User: This 82-residue minibinder is aimed at a condensin complex subunit 1 C-terminal domain-containing protein from Thermococcus sp. Bubb.Bath. How does it sit?

Target: MDIFDVWVSCYGLEGAAPIIFANYRIGDPKIKINMAYVIEEIMRENPALLGNIVREIASMLSSPNEMDRLAALNFIAALGENSGKYVTPFLPRLLTLLYDKNELVRASVVESLAEIAANNKRFRKIIKAKLSELDDRSELVMKNVQEGLMKISLAEAAEKGESEGEGEES

Starting binder: NELLDEALRILDRYAAELDGSEPWEFGAVVLSSLTRIIARRNPEAAARFRERFRENPEKLSPDMSLDEVAEAFRDALEEILD

Modelled complex:
Amino acid sequence: MDIFDVWVSCYGLEGAAPIIFANYRIGDPKIKINMAYVIEEIMRENPALLGNIVREIASMLSSPNEMDRLAALNFIAALGENSGKYVTPFLPRLLTLLYDKNELVRASVVESLAEIAANNKRFRKIIKAKLSELDDRSELVMKNVQEGLMKISLAEAAEKGESEGEGEES
Amino acid sequence: NELLDEALRILDRYAAELDGSEPWEFGAVVLSSLTRIIARRNPEAAARFRERFRENPEKLSPDMSLDEVAEAFRDALEEILD
């Protein structure tokens, strides 16, 4: 809160984003946790404020360090209902991560893709297809696939109930 | 308590799979991941979990091993979600 307000005052919101990511990468434990918090709140509330952060997050998704790939997936998950507007540049890299060497990265991207599909009809068909065909040796990954497909189905059911009053494509 | 069991299982998988990682990168990633999982079913508990480590930074001291960071998260999960 205080750190974010100071940086906005000094650099403007667009200028603050590279500094926030730099401090996330270099900072000690308290700084890393606080910067991740700030990034996630911006993703949740107004991701347009991050400016060129799309490139930074895409770089993190491709990093050889699995901790970077996991952190990026958490930042993308924070988009929530905003994902429809911002996720398109990430989607090809996210789909690639379904075959990542790290089990936790694979499990995490299944959750992120399911969340994207649950919140966005536009991506739902391709994500459902990819999750449905996934056959992973990891019990954790396959549990997340099952839960993800269920989440998508529940979102579809809820939208069908709403569309009876307003007329939306199911 | 299905949410506590799920959060603890995921914490244990992170600790096992990321053994050898820098404890503070582990801490930042796991704090975020657990907060998101909790928030799906209990947003108030997720906020309490996140703020516990933001407001009390000494809970995650620089000297902690990865196992000690994981234990701090376990204690917080049990306290908040019990």

Advisor: Its second helix lies along the target's helices, with binder Val29 against target Met67, Leu70 and Ala71, and binder Arg36 pairing with target Glu111. The first helix reaches target Glu103 and Leu104, and the third meets target Tyr37. Every structure and binding outcome here is predicted from a model, not measured. Swaps are always in the binder, and each round is compared with the parent, the best design so far.

User: What does Phe26Leu/Arg50Glu do? Phe26 grazes target Met67, while Arg50 rests on target Tyr37 and forms a salt bridge with Glu41.

Advisor: Predicted binding is sharply reduced, and no reliable placement emerges. A glutamate facing target Glu41 could turn attraction into repulsion, though Phe26Leu may contribute.

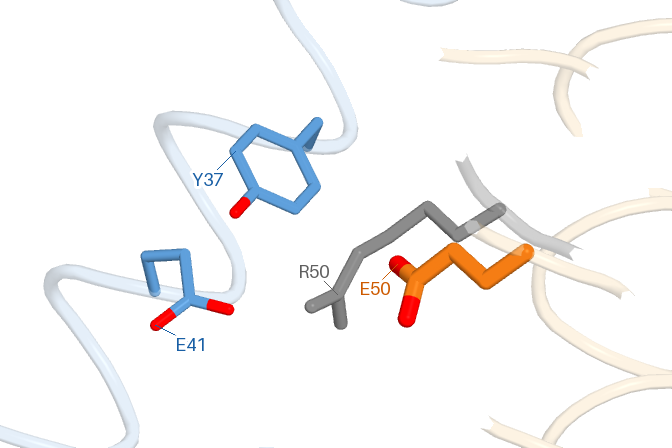
Arg50Glu near target Tyr37 and Glu41, with the old side chain gray, the new one orange and target residues blue. The close-ups each come from a single predicted structure, whose polar contacts are dashed; some don't hold up in repeat predictions, and the text doesn't count them.

User: And Leu31Ser/Glu58Asp? Leu31 brushes target Ile33, and Glu58 has no lasting contact.

Advisor: The modelled interaction gets stronger, making this the parent. Ser31 hydrogen-bonds to target Tyr37, and binder Ala28 gains contact with target Lys32. Asp58 stays unengaged, so the serine is the likelier cause, but neither swap is tested alone.

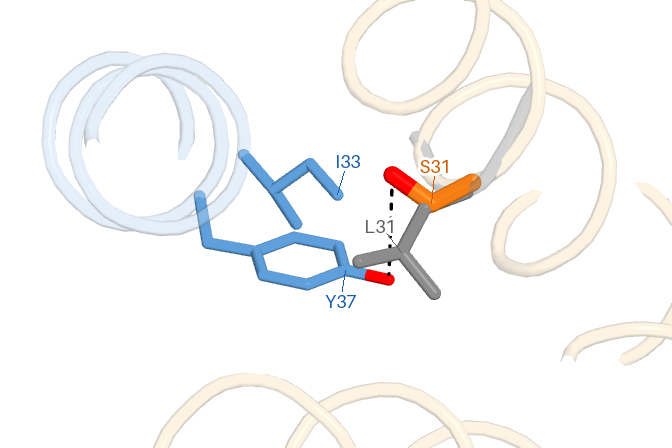
Leu31Ser with target Ile33 and Tyr37.

User: Next is Asp19Gly/Glu25Tyr/Ser33Tyr. Asp19 has no steady partner, Glu25 touches target Met67 near the like-charged Asp68, and Ser33 hydrogen-bonds to target Asn74.

Advisor: This ranks higher, and all three carry forward. Tyr25 nestles among target Tyr24, Lys32, Met67 and Ala71 and hydrogen-bonds to Asp68. Tyr33 meets target Glu111 and bonds to Asn144, while Gly19 makes no contact. Relieving repulsion and covering more surface plausibly help, though the credit can't be divided.

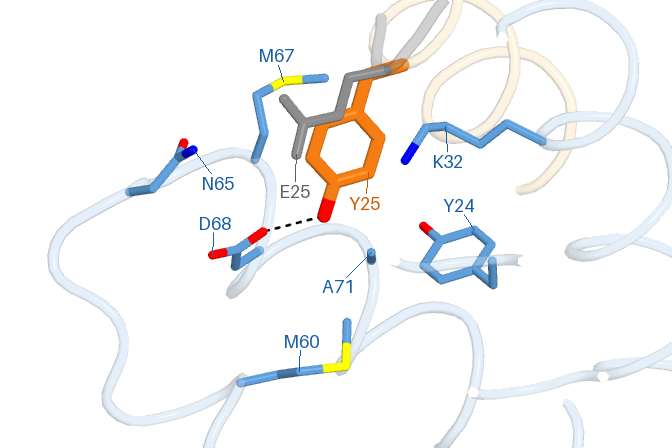
Glu25Tyr among target Tyr24, Lys32, Met67, Asp68 and Ala71.

User: What about Leu18Asn/Pro57Ala? Leu18 sits against target Glu66, Met67, Leu70 and Leu104, and Pro57 skims target Lys30.

Advisor: It ranks far lower, with no dependable docking. Asparagine probably suits that largely hydrophobic patch poorly, and losing proline may loosen its loop.

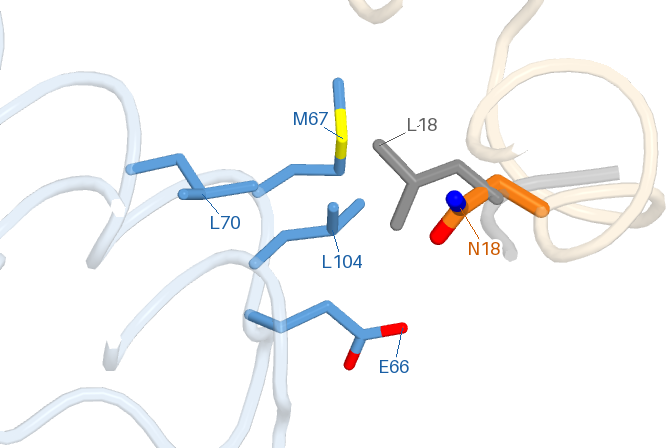
Leu18Asn, overlaid on the parent's pose, with target Glu66, Met67, Leu70 and Leu104.

User: Ile10 only just reaches target Leu140. How does Ile10Trp fare?

Advisor: Predicted binding is essentially unchanged, so the parent stays. The tryptophan spreads over target Ala107, Leu140 and Asn144, but added contact need not bring a benefit.

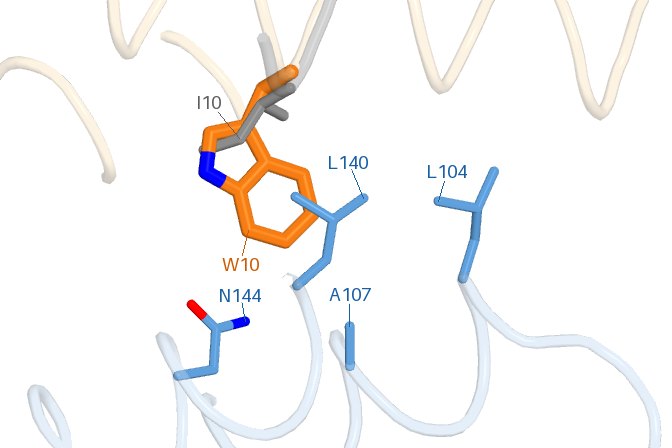
Ile10Trp with target Ala107, Leu140 and Asn144.

User: And Glu17Gln? Glu17 leans on target Leu104, close to the negative Glu103.

Advisor: Predicted binding is improved, and this becomes the parent. Gln17 keeps the Leu104 contact and hydrogen-bonds to target Glu103. A neutral amide of similar size likely turns a repulsive pairing into a favorable one.

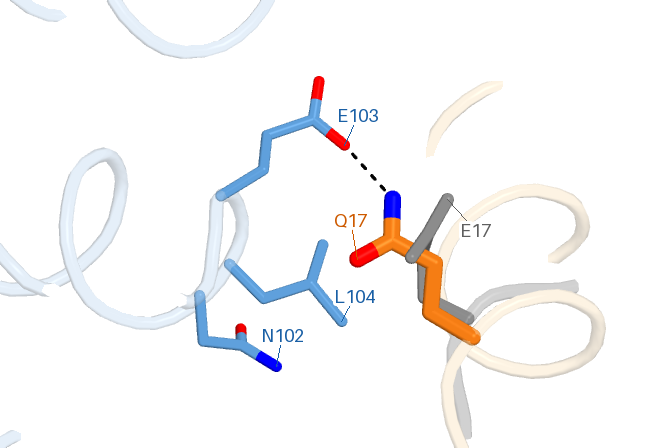
Glu17Gln with target Asn102, Glu103 and Leu104.

User: What happens with Ile37Gln/Pro57Ala? Ile37 grazes target Asn144, and Pro57 now rests on target Lys30.

Advisor: The design ranks much lower, and its position becomes uncertain. Both rounds containing Pro57Ala have lost the pose, which casts suspicion on that swap without isolating it.

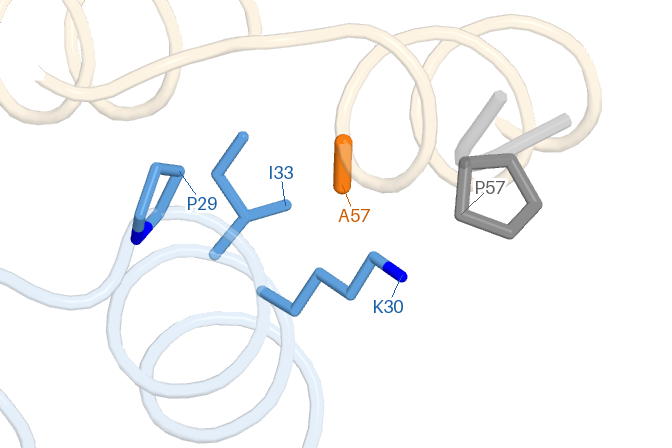
Pro57Ala, overlaid on the parent's pose, with target Pro29, Lys30 and Ile33.

User: Ser32 hydrogen-bonds to target Glu40 and touches Asn74. What does Ser32His do?

Advisor: The modelled interaction gets much weaker. His32 keeps both partners and presses on Glu40, so the contacts show no obvious loss. The ring may be too bulky for this spot.

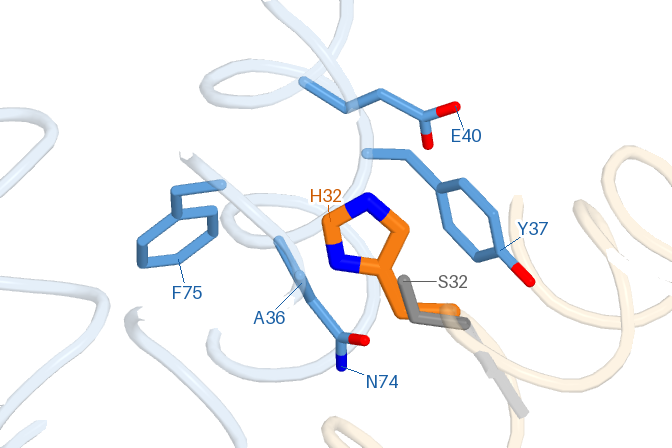
Ser32His with target Tyr37, Glu40 and Asn74.

User: What about Ile37Gln alone, replacing that light touch on target Asn144?

Advisor: It ranks lower. Gln37 hydrogen-bonds to target Glu111, but binder Arg36 loses its packing there, and binder Arg40 trades target Asn144 and Glu147 for Glu111. The new bond seems to unsettle its neighbors.

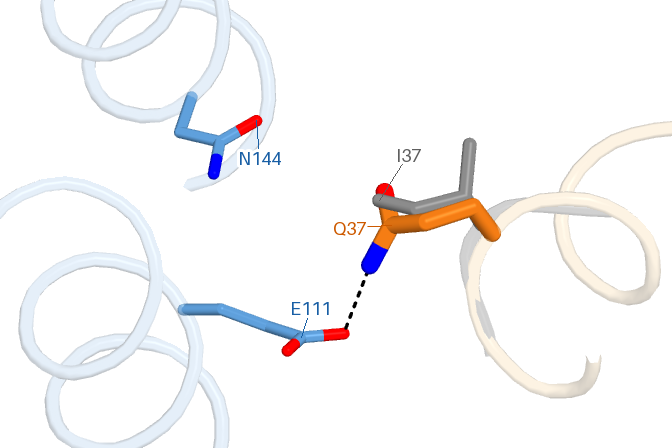
Ile37Gln with target Glu111 and Asn144.

User: Next is Tyr14Phe/Gln17Arg/Pro57Gln. Tyr14 and Gln17 both touch target Leu104, Gln17 bonds to Glu103, and Pro57 meets target Lys30.

Advisor: Predicted binding is greatly reduced. Phe14 and Arg17 retain Leu104, and Arg17 forms a salt bridge with Glu103. Gln57 shifts to target Ile33 and Asn34, while binder Ala28, Arg36 and Arg40 each lose a contact. Proline's removal is again a suspect, but the swaps can't be separated.

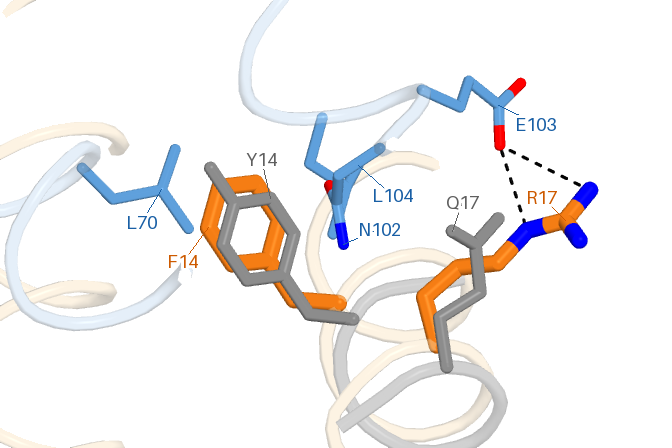
Gln17Arg and Tyr14Phe with target Leu70, Glu103 and Leu104.

User: And Pro57Ala by itself, at the contact with target Lys30?

Advisor: That ranks far lower. Ala57 only brushes target Lys30 and Ile33, and binder Ala28 loses target Lys32. Proline therefore matters here, perhaps because its ring both supplies contact and stiffens the loop.

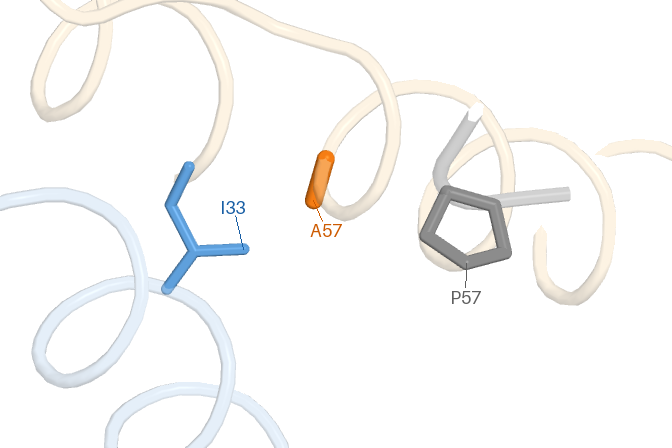
Pro57Ala near target Ile33, with the parent overlaid on the new pose.

User: How about Gln17Arg/Tyr33Pro/Pro57Ala? The old residues engage target Glu103 and Leu104, Asn144, and Lys30, respectively.

Advisor: The modelled interaction gets weaker. Arg17 pairs with target Glu103, Pro33 loses the Asn144 bond and scarcely reaches Asn74, and Ala57 makes only glancing contacts. Proline can also distort a helix, yet the drop is smaller than with Pro57Ala alone, which the contacts don't clearly explain.

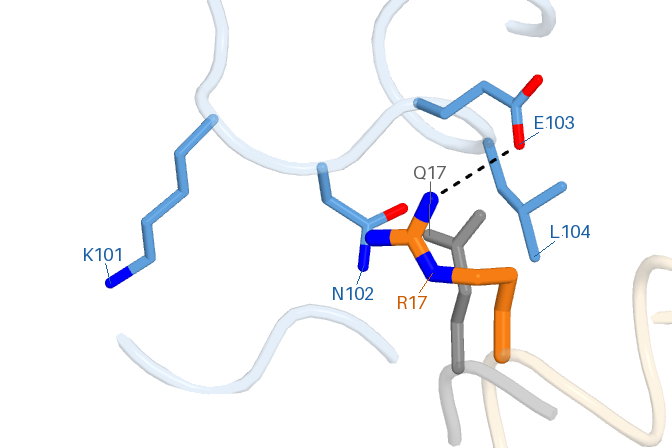
Gln17Arg with target Asn102, Glu103 and Leu104.

User: What of Trp24Tyr/Arg36Tyr? Trp24 covers target Pro29 and Ile33. Arg36 bonds to target Asn74, touches Ala77 and pairs with Glu111.

Advisor: Predicted binding is heavily reduced. Binder Tyr24 meets target Pro29 and Lys30, while Tyr36 merely skims target Glu111 and Glu115. Binder Tyr33 and Arg40 also lose their bonds to target Asn144. Dismantling the arginine's network is a likely cause, though the smaller ring at position 24 may share the blame.

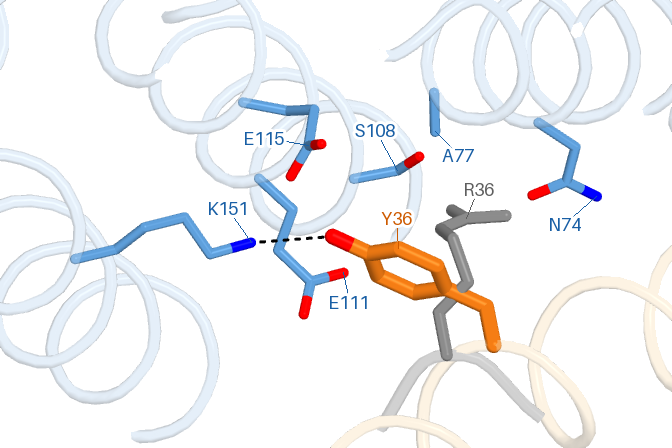
Arg36Tyr with target Asn74, Ala77, Glu111 and Glu115.

User: Ser21, in a loop, lies against target Met67. What does Ser21Val do?

Advisor: It ranks lower. Val21 still touches Met67, and binder Glu22 gains target Pro29, so the contacts leave the decline unexplained. A branched side chain may suit the loop less well.

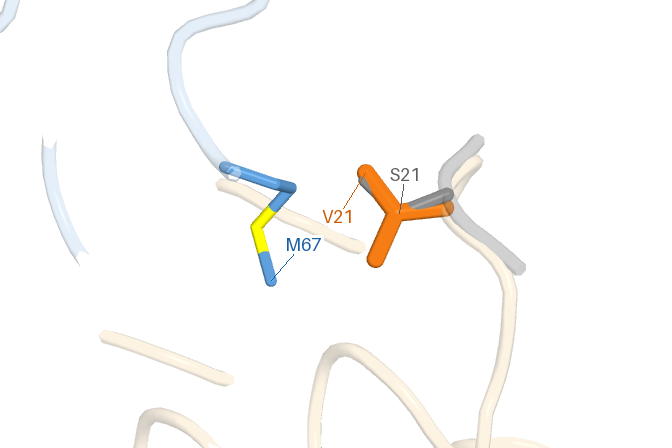
Ser21Val beside target Met67.

User: And Ala28Tyr? Ala28 tucks against target Lys32 and Ile33.

Advisor: The modelled interaction gets far weaker. Tyr28 reaches target Ala36, Tyr37, Glu40, Ala71 and Phe75, with a hydrogen bond to Glu40. However, binder Tyr25, Arg36 and Arg40 each lose a contact, suggesting that the ring wedges the helix out of position.

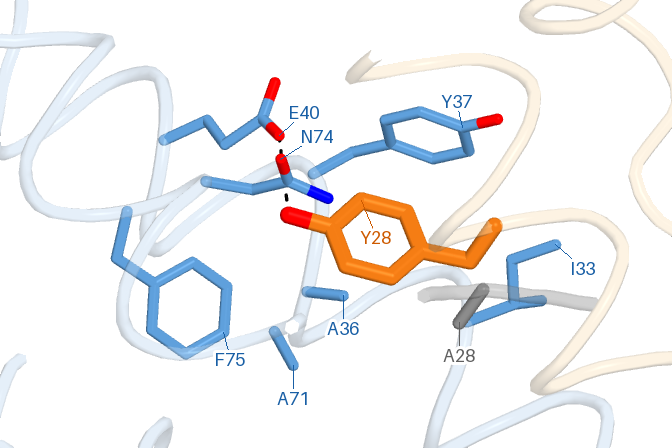
Ala28Tyr among target Ala36, Tyr37, Glu40, Ala71 and Phe75.

User: Glu6 makes slight contact with target Lys143. How does Glu6Phe compare?

Advisor: Predicted binding is reduced. Phe6 lies against Lys143, but binder Arg40 loses target Asn144 and Glu147, and binder Arg54 loses target Tyr37. The local gain apparently fails to offset those losses.

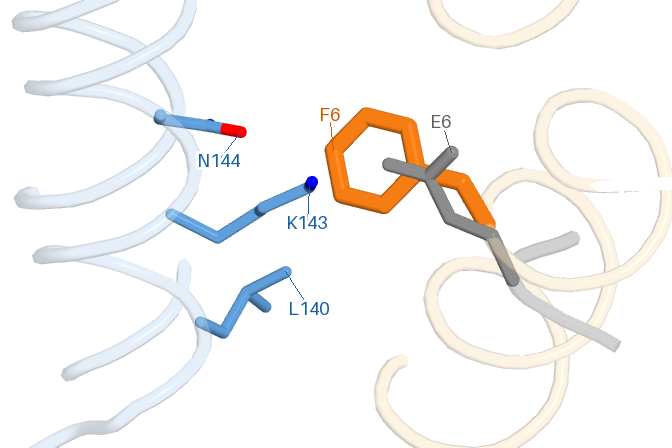
Glu6Phe with target Leu140, Lys143 and Asn144.

User: What about Arg13Ser/Leu18Lys/Arg36Tyr? Arg13 pairs with target Glu103 and Glu139 and touches Leu140. Leu18 contacts target Glu66, Met67 and Leu104, and Arg36 holds target Asn74, Ala77 and Glu111.

Advisor: It ranks far lower, with no trustworthy bound arrangement. Removing both arginines' salt bridges and putting charge on a greasy patch could each hurt.

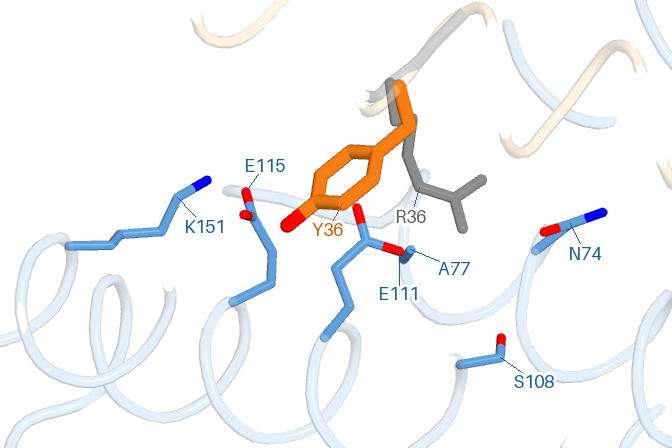
Arg36Tyr, overlaid on the parent's pose, with target Asn74, Ala77 and Glu111.

User: Which design comes out best?

Advisor: The parent carrying Glu17Gln/Asp19Gly/Glu25Tyr/Leu31Ser/Ser33Tyr/Glu58Asp. Its predicted binding is greatly improved over the start, and its interface is confidently modelled.

Final binder: NELLDEALRILDRYAAQLGGSEPWYFGAVVSSYLTRIIARRNPEAAARFRERFRENPDKLSPDMSLDEVAEAFRDALEEILD

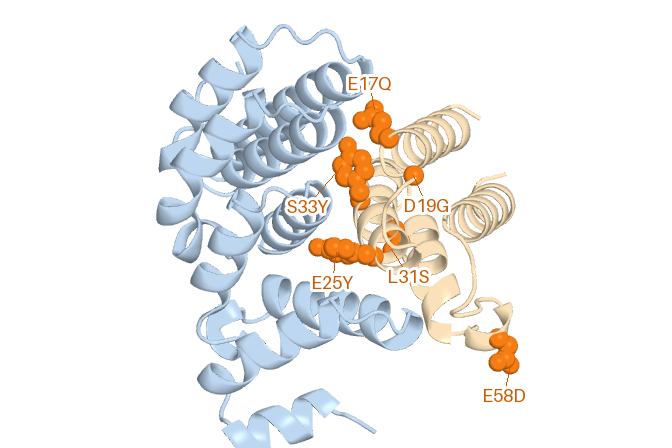
The final complex, with the target pale blue, the binder pale orange and changed side chains as orange spheres.

User: What does this target want from a binder?

Advisor: The predictions favor hydrophobic Leu18 and Val29 against the target's Met67 region, with Trp24 over target Pro29 and Ile33. They favor Arg13, Arg36 and Arg50 facing target glutamates, and Tyr25 and Tyr33 for hydrogen bonds to target Asp68 and Asn144. Those choices rest on contacts or combined swaps.

Single swaps give firmer evidence, favoring neutral Gln17 beside target Glu103, small residues at binder positions 21, 28 and 32, Ile37 over glutamine, and Pro57 at target Lys30. The predictions argue against acids facing the target's acids, bulky rings in the middle of the second helix at 28 or 32, and new contacts that displace the network around binder Arg36 and Arg40.